# Side-chain swaps in a nanobody designed against an exodeoxyribonuclease 7 small subunit

The starting design was a 122-residue nanobody modelled against a largely helical site on the exodeoxyribonuclease 7 small subunit from Anaerolineaceae.

Target: MTKKTTAITQTPVEELSYEQAYAELDGIVALLEQEQTDLEATIGWFERGQALAKHCQQLLDQAELRIRTLGGELPEDKSDDV

Starting design: QVQLVESGGGLVQAGGSLRLSCAASGSTSRLRVMGWYRQAPGKQRELVAVIIVGGFISYADSVEGRSTISSDNAKNTVYLQLSSLKPEDTAVYYCNAIVRKSDYSGERDDYWGQGTQVTVSS

Backbone model:
Amino acid sequence: MTKKTTAITQTPVEELSYEQAYAELDGIVALLEQEQTDLEATIGWFERGQALAKHCQQLLDQAELRIRTLGGELPEDKSDDV
Amino acid sequence: QVQLVESGGGLVQAGGSLRLSCAASGSTSRLRVMGWYRQAPGKQRELVAVIIVGGFISYADSVEGRSTISSDNAKNTVYLQLSSLKPEDTAVYYCNAIVRKSDYSGERDDYWGQGTQVTVSS
Repeated sequence: MTKKTTAITQTPVEELSYEQAYAELDGIVALLEQEQTDLEATIGWFERGQALAKHCQQLLDQAELRIRTLGGELPEDKSDDV
Repeated sequence: QVQLVESGGGLVQAGGSLRLSCAASGSTSRLRVMGWYRQAPGKQRELVAVIIVGGFISYADSVEGRSTISSDNAKNTVYLQLSSLKPEDTAVYYCNAIVRKSDYSGERDDYWGQGTQVTVSS
């Protein structure tokens, strides 16, 4: 008898919003700060956490670029050079 | 200020199944992790399963394939379905919750339930 727990609860990291990814990462950090009882689970948590942190950084980089474009840092629109 | 109430423990024959429940109440809006641990007499408390906000789930090897953790967010309740139970699964099962203290602090609180006894007879 096989159970499919991942189908309900394992959202791919790339589909998470910044807020969702940050909240999940916070939970993983909390688990890693607890007394370690299972090495294999801890490795899995760490691997997921690394993916979440990378995703959060990518979303922050995208937000930074968007702010720079709105802030007028030499944008692609050359018509405003006058 | 989270209270955890476990239920569903009891005596069961080897090969049987049980469903444990853990209802969280109080200040649950910043709940990050819920999970199940167990402690057999003379042994250290060990991980069984955890579920992280957003649905990430992790199982200990000892129960992988024989347990399913799930949640009902509307009831702030987490379930652990245990199947193909063995005498070695006899333990007190504890619910754990990890909650962020406030929106303005990175500090976290750990909460534990009273435990529910699972006894598997041969």

Residues are numbered sequentially along each chain, not by an antibody scheme. The binder's Arg32 (CDR1), Arg100 and Arg108 (both CDR3) formed salt bridges with target Asp26. Its Val33, Val50 and Ile52 gathered around target Leu31, while Leu47, Val50, Phe56 and Ser58 met target Trp45. Framework Tyr37 hydrogen-bonded to target Gln34.

All structures and effects on binding described here were computed, not measured. Each step was compared with the reference, the best design up to that point.

## The CDR2 turn and CDR3

Histidine in place of the binder's Gly55 left the ranking essentially unchanged. This CDR2 glycine had grazed target Gln10, and histidine only brushed that residue and Thr9, Thr11, Gln20 and Glu24. The ring apparently found room but no firm partner, and the swap was not kept.

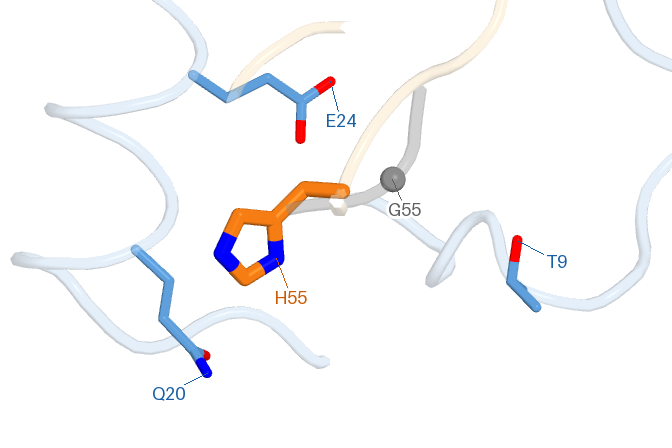
Histidine in place of Gly55 near target Thr9, Gln20 and Glu24, with the old side chain gray, the new one orange and target residues blue. In every panel, a dashed line is a polar contact in that particular model; some don't hold up in repeat predictions, and the text doesn't count them.

Histidine in place of Arg108 in CDR3 was predicted to strengthen binding. Arginine had formed salt bridges with target Asp26 and Glu33 and rested on Ala30. Histidine gave up both bridges but hydrogen-bonded to Asp26 and packed against it and Ala30, while binder Arg100 gained contacts with target Tyr22 and Asp26. A compact polar ring may have fitted better than a third arginine around one aspartate. This design became the reference.

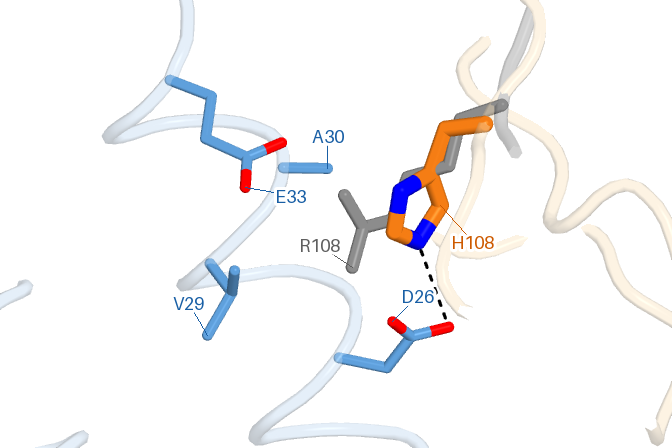
Histidine in place of Arg108, with target Asp26, Ala30 and Glu33.

## Binder residues facing target Asp26 to Leu31

The next step combined histidine in place of Ile52, isoleucine in place of Phe56 and tyrosine in place of His108, and ranked far worse. Ile52 had touched target Glu24, Ile28 and Leu31, Phe56 had met Gln10, Trp45 and Arg48, and His108 had bonded to Asp26. No reliable binding arrangement emerged, so the loss could not be traced to any one swap.

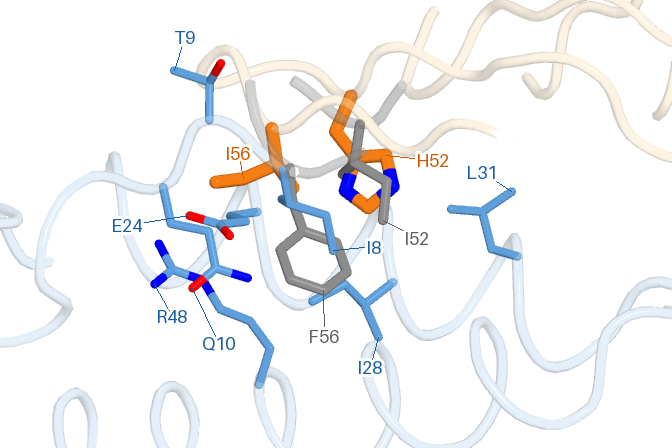
Isoleucine in place of Phe56 and histidine in place of Ile52, with target Glu24, Ile28, Leu31 and Arg48.

Tyrosine in place of Arg32, aspartate in place of Val50 and alanine in place of Ile98 were together predicted to be severely damaging. The binder shifted. Tyr32 lay on target Ala30 without the salt bridge to Asp26, Asp50 bonded to target Gln34 instead of covering Leu31 and Trp45, and Ala98 lost touch with the target. Putting a charge on a hydrophobic patch was one plausible cause among several.

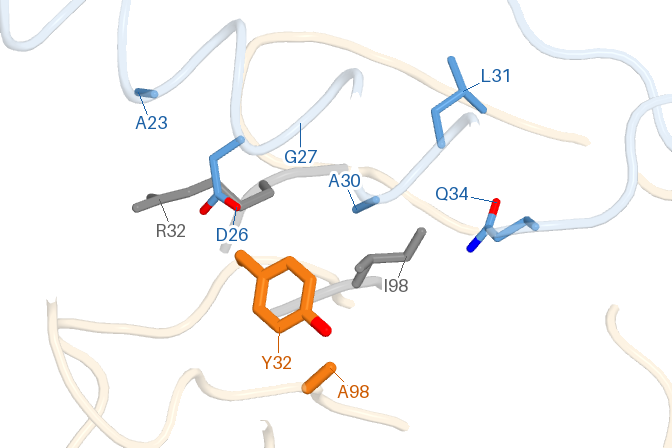
Tyrosine in place of Arg32 and alanine in place of Ile98, with target Asp26, Ala30 and Leu31.

With leucine in place of Val33 in CDR1, the design ranked worse. Valine had fitted against target Gly27 and Leu31, whereas leucine kept only Leu31. Binder Val50 also lost target Trp45, and binder Ile52 lost target Leu31, suggesting that the longer side chain disturbed its neighbours' packing.

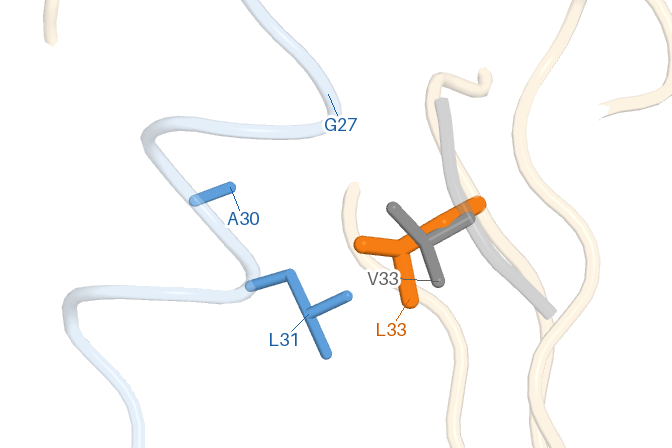
Leucine in place of Val33, with target Gly27, Ala30 and Leu31.

## Around target Trp45 and Tyr22

Alanine in place of Ser58 in CDR2 was predicted to weaken binding. Alanine still touched target Trp45 and added Thr5, but could not make serine's hydrogen bond to the tryptophan. Binder Val50 also lost its contact with that ring. The hydroxyl probably helped hold this region together.

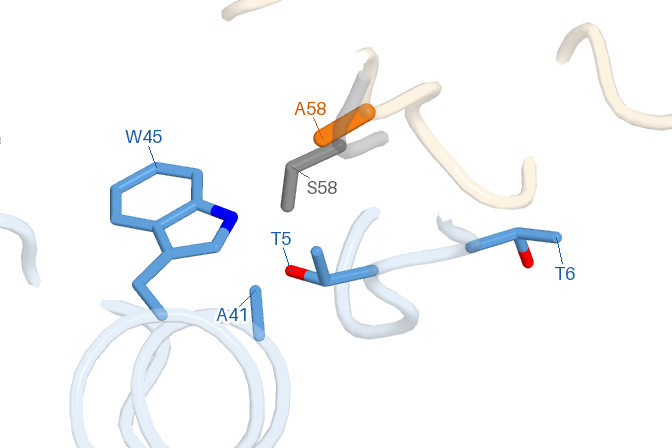
Alanine in place of Ser58, with target Thr5 and Trp45.

Leucine in place of Arg100 in CDR3 was predicted to be tolerated. Arginine had hydrogen-bonded to target Tyr22 and formed a salt bridge with Asp26, which leucine scarcely reached. The contacts did not explain why this cost so little, although binder Arg32 and His108 remained available to Asp26. Arginine was retained.

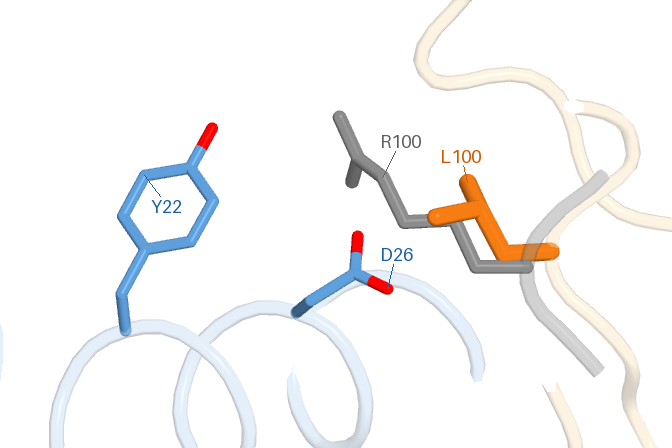
Leucine in place of Arg100, with target Tyr22 and Asp26.

Leucine in place of Phe56 in CDR2 ranked about level with the reference and was not adopted. It exchanged contacts with target Gln10 and Trp45 for Ala7 and Ile28, keeping Arg48. Hydrophobic bulk seemed sufficient here without an aromatic ring.

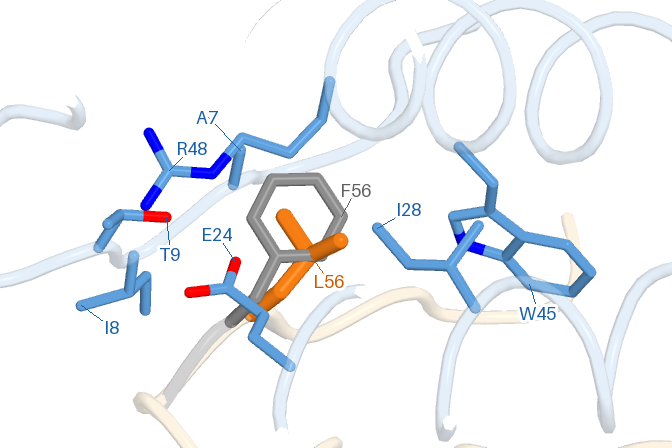
Leucine in place of Phe56, with target Ala7, Ile28, Trp45 and Arg48.

## The acidic face at target Glu24 and Asp26

Threonine in place of Gly54 in CDR2 ranked better. Glycine had merely skimmed target Thr9, while threonine packed against Gln20, Ala23 and Glu24 and hydrogen-bonded to Glu24. Although binder Arg32 and Val53 lost contact with target Ala23, a small side chain offering both a methyl and a hydroxyl appeared to suit this partly polar surface. It was carried into the new reference.

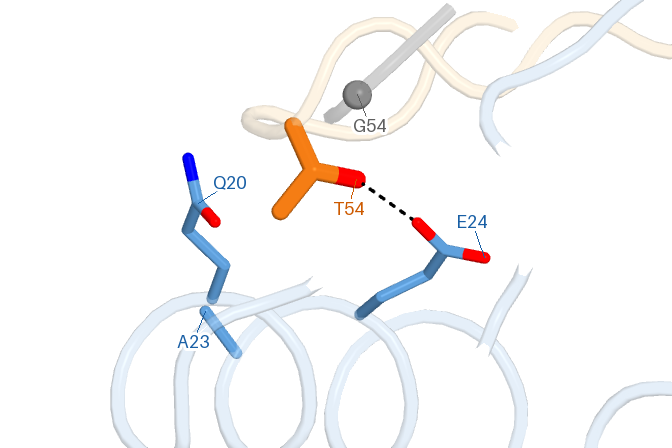
Threonine in place of Gly54, with target Gln20, Ala23 and Glu24.

Serine in place of His108 was predicted to be damaging. The hydrogen bond and packing with target Asp26 disappeared, leaving only glancing contact with Ala30 and Glu33. A new salt bridge from binder Arg100 to target Glu33 did not compensate. Serine was probably too short to do histidine's job.

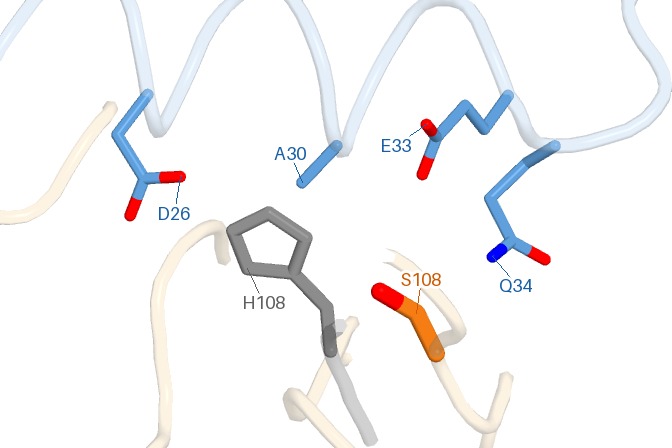
Serine in place of His108, with target Asp26, Ala30 and Glu33.

## The CDR2 strands and neighbouring loops

Isoleucine in place of Val50, aspartate in place of Ile52 and asparagine in place of Arg100 were jointly predicted to weaken binding greatly. The binder moved, with Ile50 leaving target Leu31 and Trp45 for Thr69, Asp52 pairing with target Arg66, and Asn100 losing target Asp26. Added negative charge may have suited the acidic site poorly, but no swap was isolated.

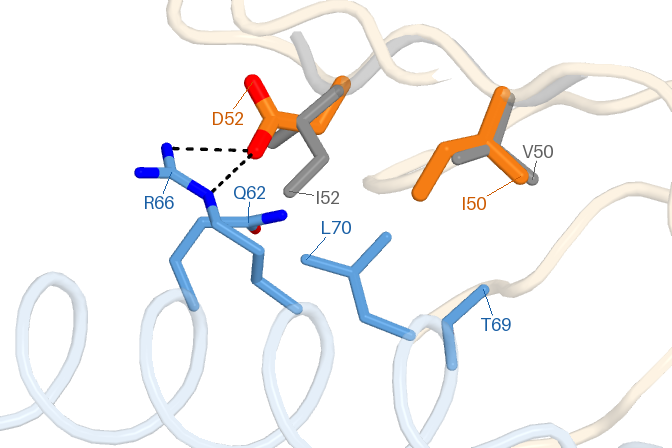
Aspartate in place of Ile52 and isoleucine in place of Val50, with the old binder overlaid on the new pose beside target Arg66 and Thr69.

Isoleucine in place of Ser58 ranked far worse. Like alanine, it touched target Trp45 without a hydrogen bond, and binder Leu47 also lost target Asp38 and Trp45. The larger penalty suggested crowding on top of the missing hydroxyl.

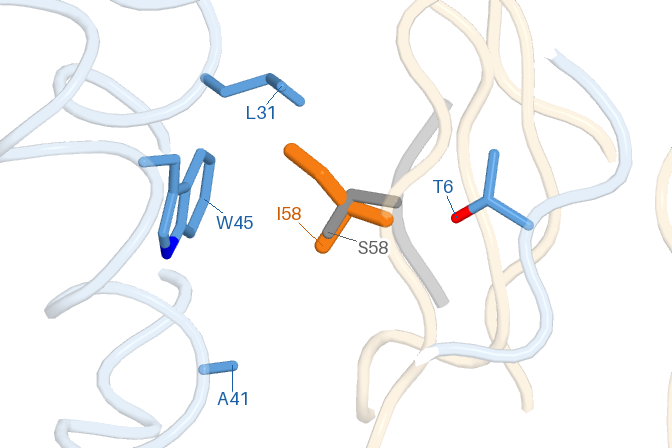
Isoleucine in place of Ser58, with target Leu31, Ala41 and Trp45.

A step with threonine in place of Val33, phenylalanine in place of Val50 and asparagine in place of Thr54 fell far down the ranking. Thr33 preserved valine's contacts, but Phe50 kept only target Leu31, losing Trp45. Asn54 traded threonine's packing and its bond to target Glu24 for a bond to the backbone of Gln20. The losses at either of these two positions could have contributed.

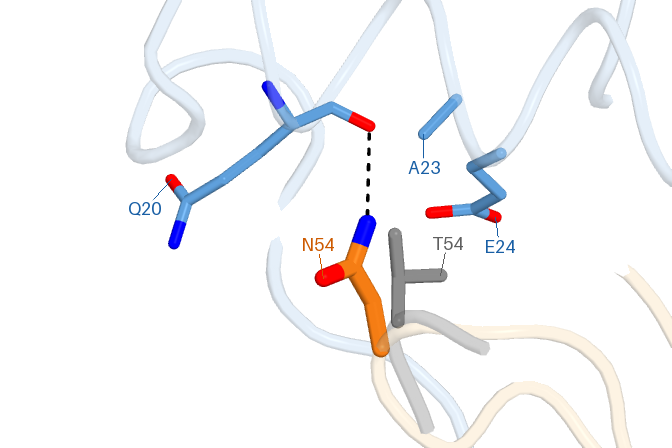
Asparagine in place of Thr54, with target Gln20, Ala23 and Glu24.

Threonine in place of Ile52, threonine in place of Ser105 and arginine in place of Asp110 were together predicted to be advantageous. Thr52 kept target Glu24 but relinquished Gly27, Ile28 and Leu31, and CDR3 position 105 made no lasting contact before or after. Arg110, also in CDR3, hydrogen-bonded to target Gln34 as aspartate had, and added packing and a backbone hydrogen bond at Ala30. The charge reversal may have suited the acidic target, though its share could not be separated. All three swaps entered the reference.

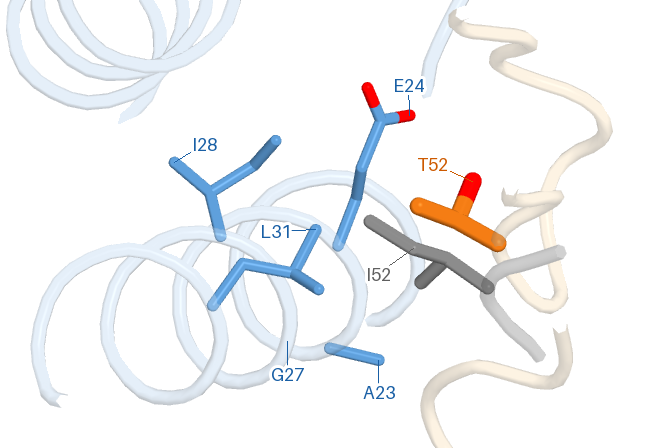
Threonine in place of Ile52, with target Glu24, Gly27, Ile28 and Leu31.

Tyrosine in place of Phe56, phenylalanine in place of Tyr59 and valine in place of Ile98 made no appreciable difference to the ranking. Tyr56 kept target Glu24, Ile28, Trp45 and Arg48 and added Gln10, while position 59 stayed peripheral. Val98 lost target Leu31 and only grazed Ala30. Small gains and losses may have cancelled, and the reference stood.

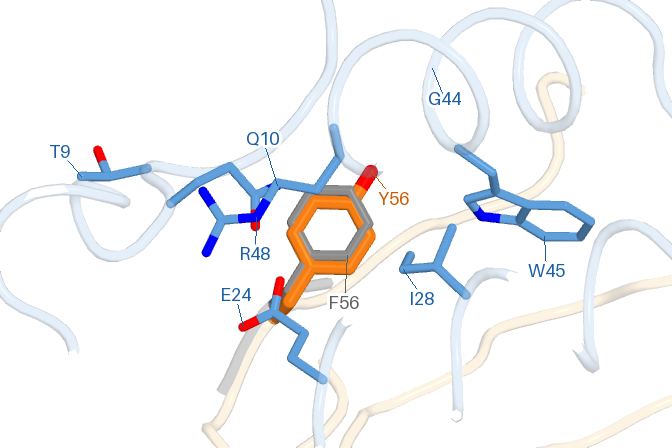
Tyrosine in place of Phe56, with target Gln10, Glu24, Ile28, Trp45 and Arg48.

Histidine in place of Arg32 was predicted to be neutral and was not kept. It lost target Gly27 but still packed on Ala23 and Asp26, with a hydrogen bond replacing the salt bridge. A polar partner for Asp26 apparently sufficed without a full positive charge.

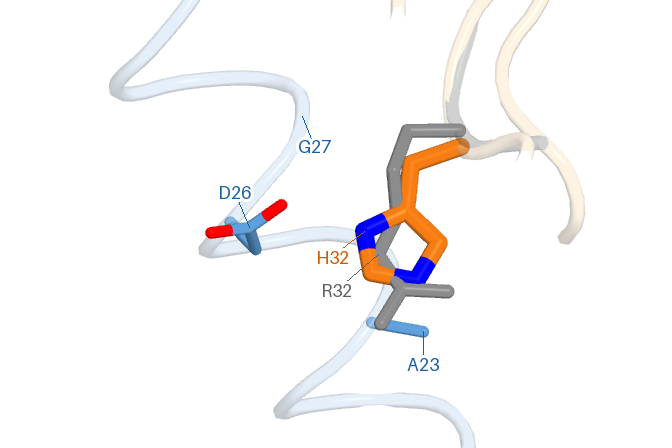
Histidine in place of Arg32, with target Ala23, Asp26 and Gly27.

## The resulting interface

The best design overall carried Thr52, Thr54, Thr105, His108 and Arg110. It ranked far better than the start, and its interface was predicted with confidence.

Final design: QVQLVESGGGLVQAGGSLRLSCAASGSTSRLRVMGWYRQAPGKQRELVAVITVTGFISYADSVEGRSTISSDNAKNTVYLQLSSLKPEDTAVYYCNAIVRKSDYTGEHDRYWGQGTQVTVSS

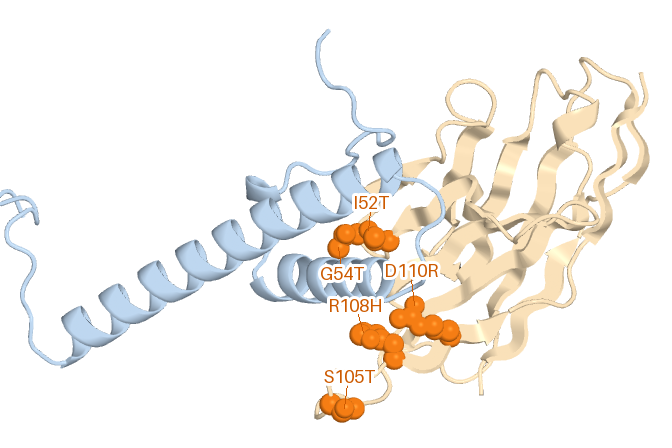
The final complex, with the target pale blue, the binder pale orange and side chains that differ from the start as orange spheres.

The predictions favored polar partners for the target's acidic helix, particularly binder Thr54 against Glu24 and binder His108 against Asp26. Salt bridges to Asp26 from binder positions 32 and 100 were individually dispensable. Binder Arg110, reaching target Ala30 and Gln34, was favored as part of a combination that included Thr52.

Around target Leu31 and Trp45, the predictions favored compact side chains: valine at binder position 33 and a hydrogen-bonding serine at 58, with Val50 bridging both target residues. Binder position 56 accepted several large, mostly hydrophobic side chains. The swaps to avoid were leucine at 33, alanine or isoleucine at 58, and serine at 108. Replacing Val50, or putting histidine or aspartate at 52, also looked risky, although those swaps were seen only in combinations.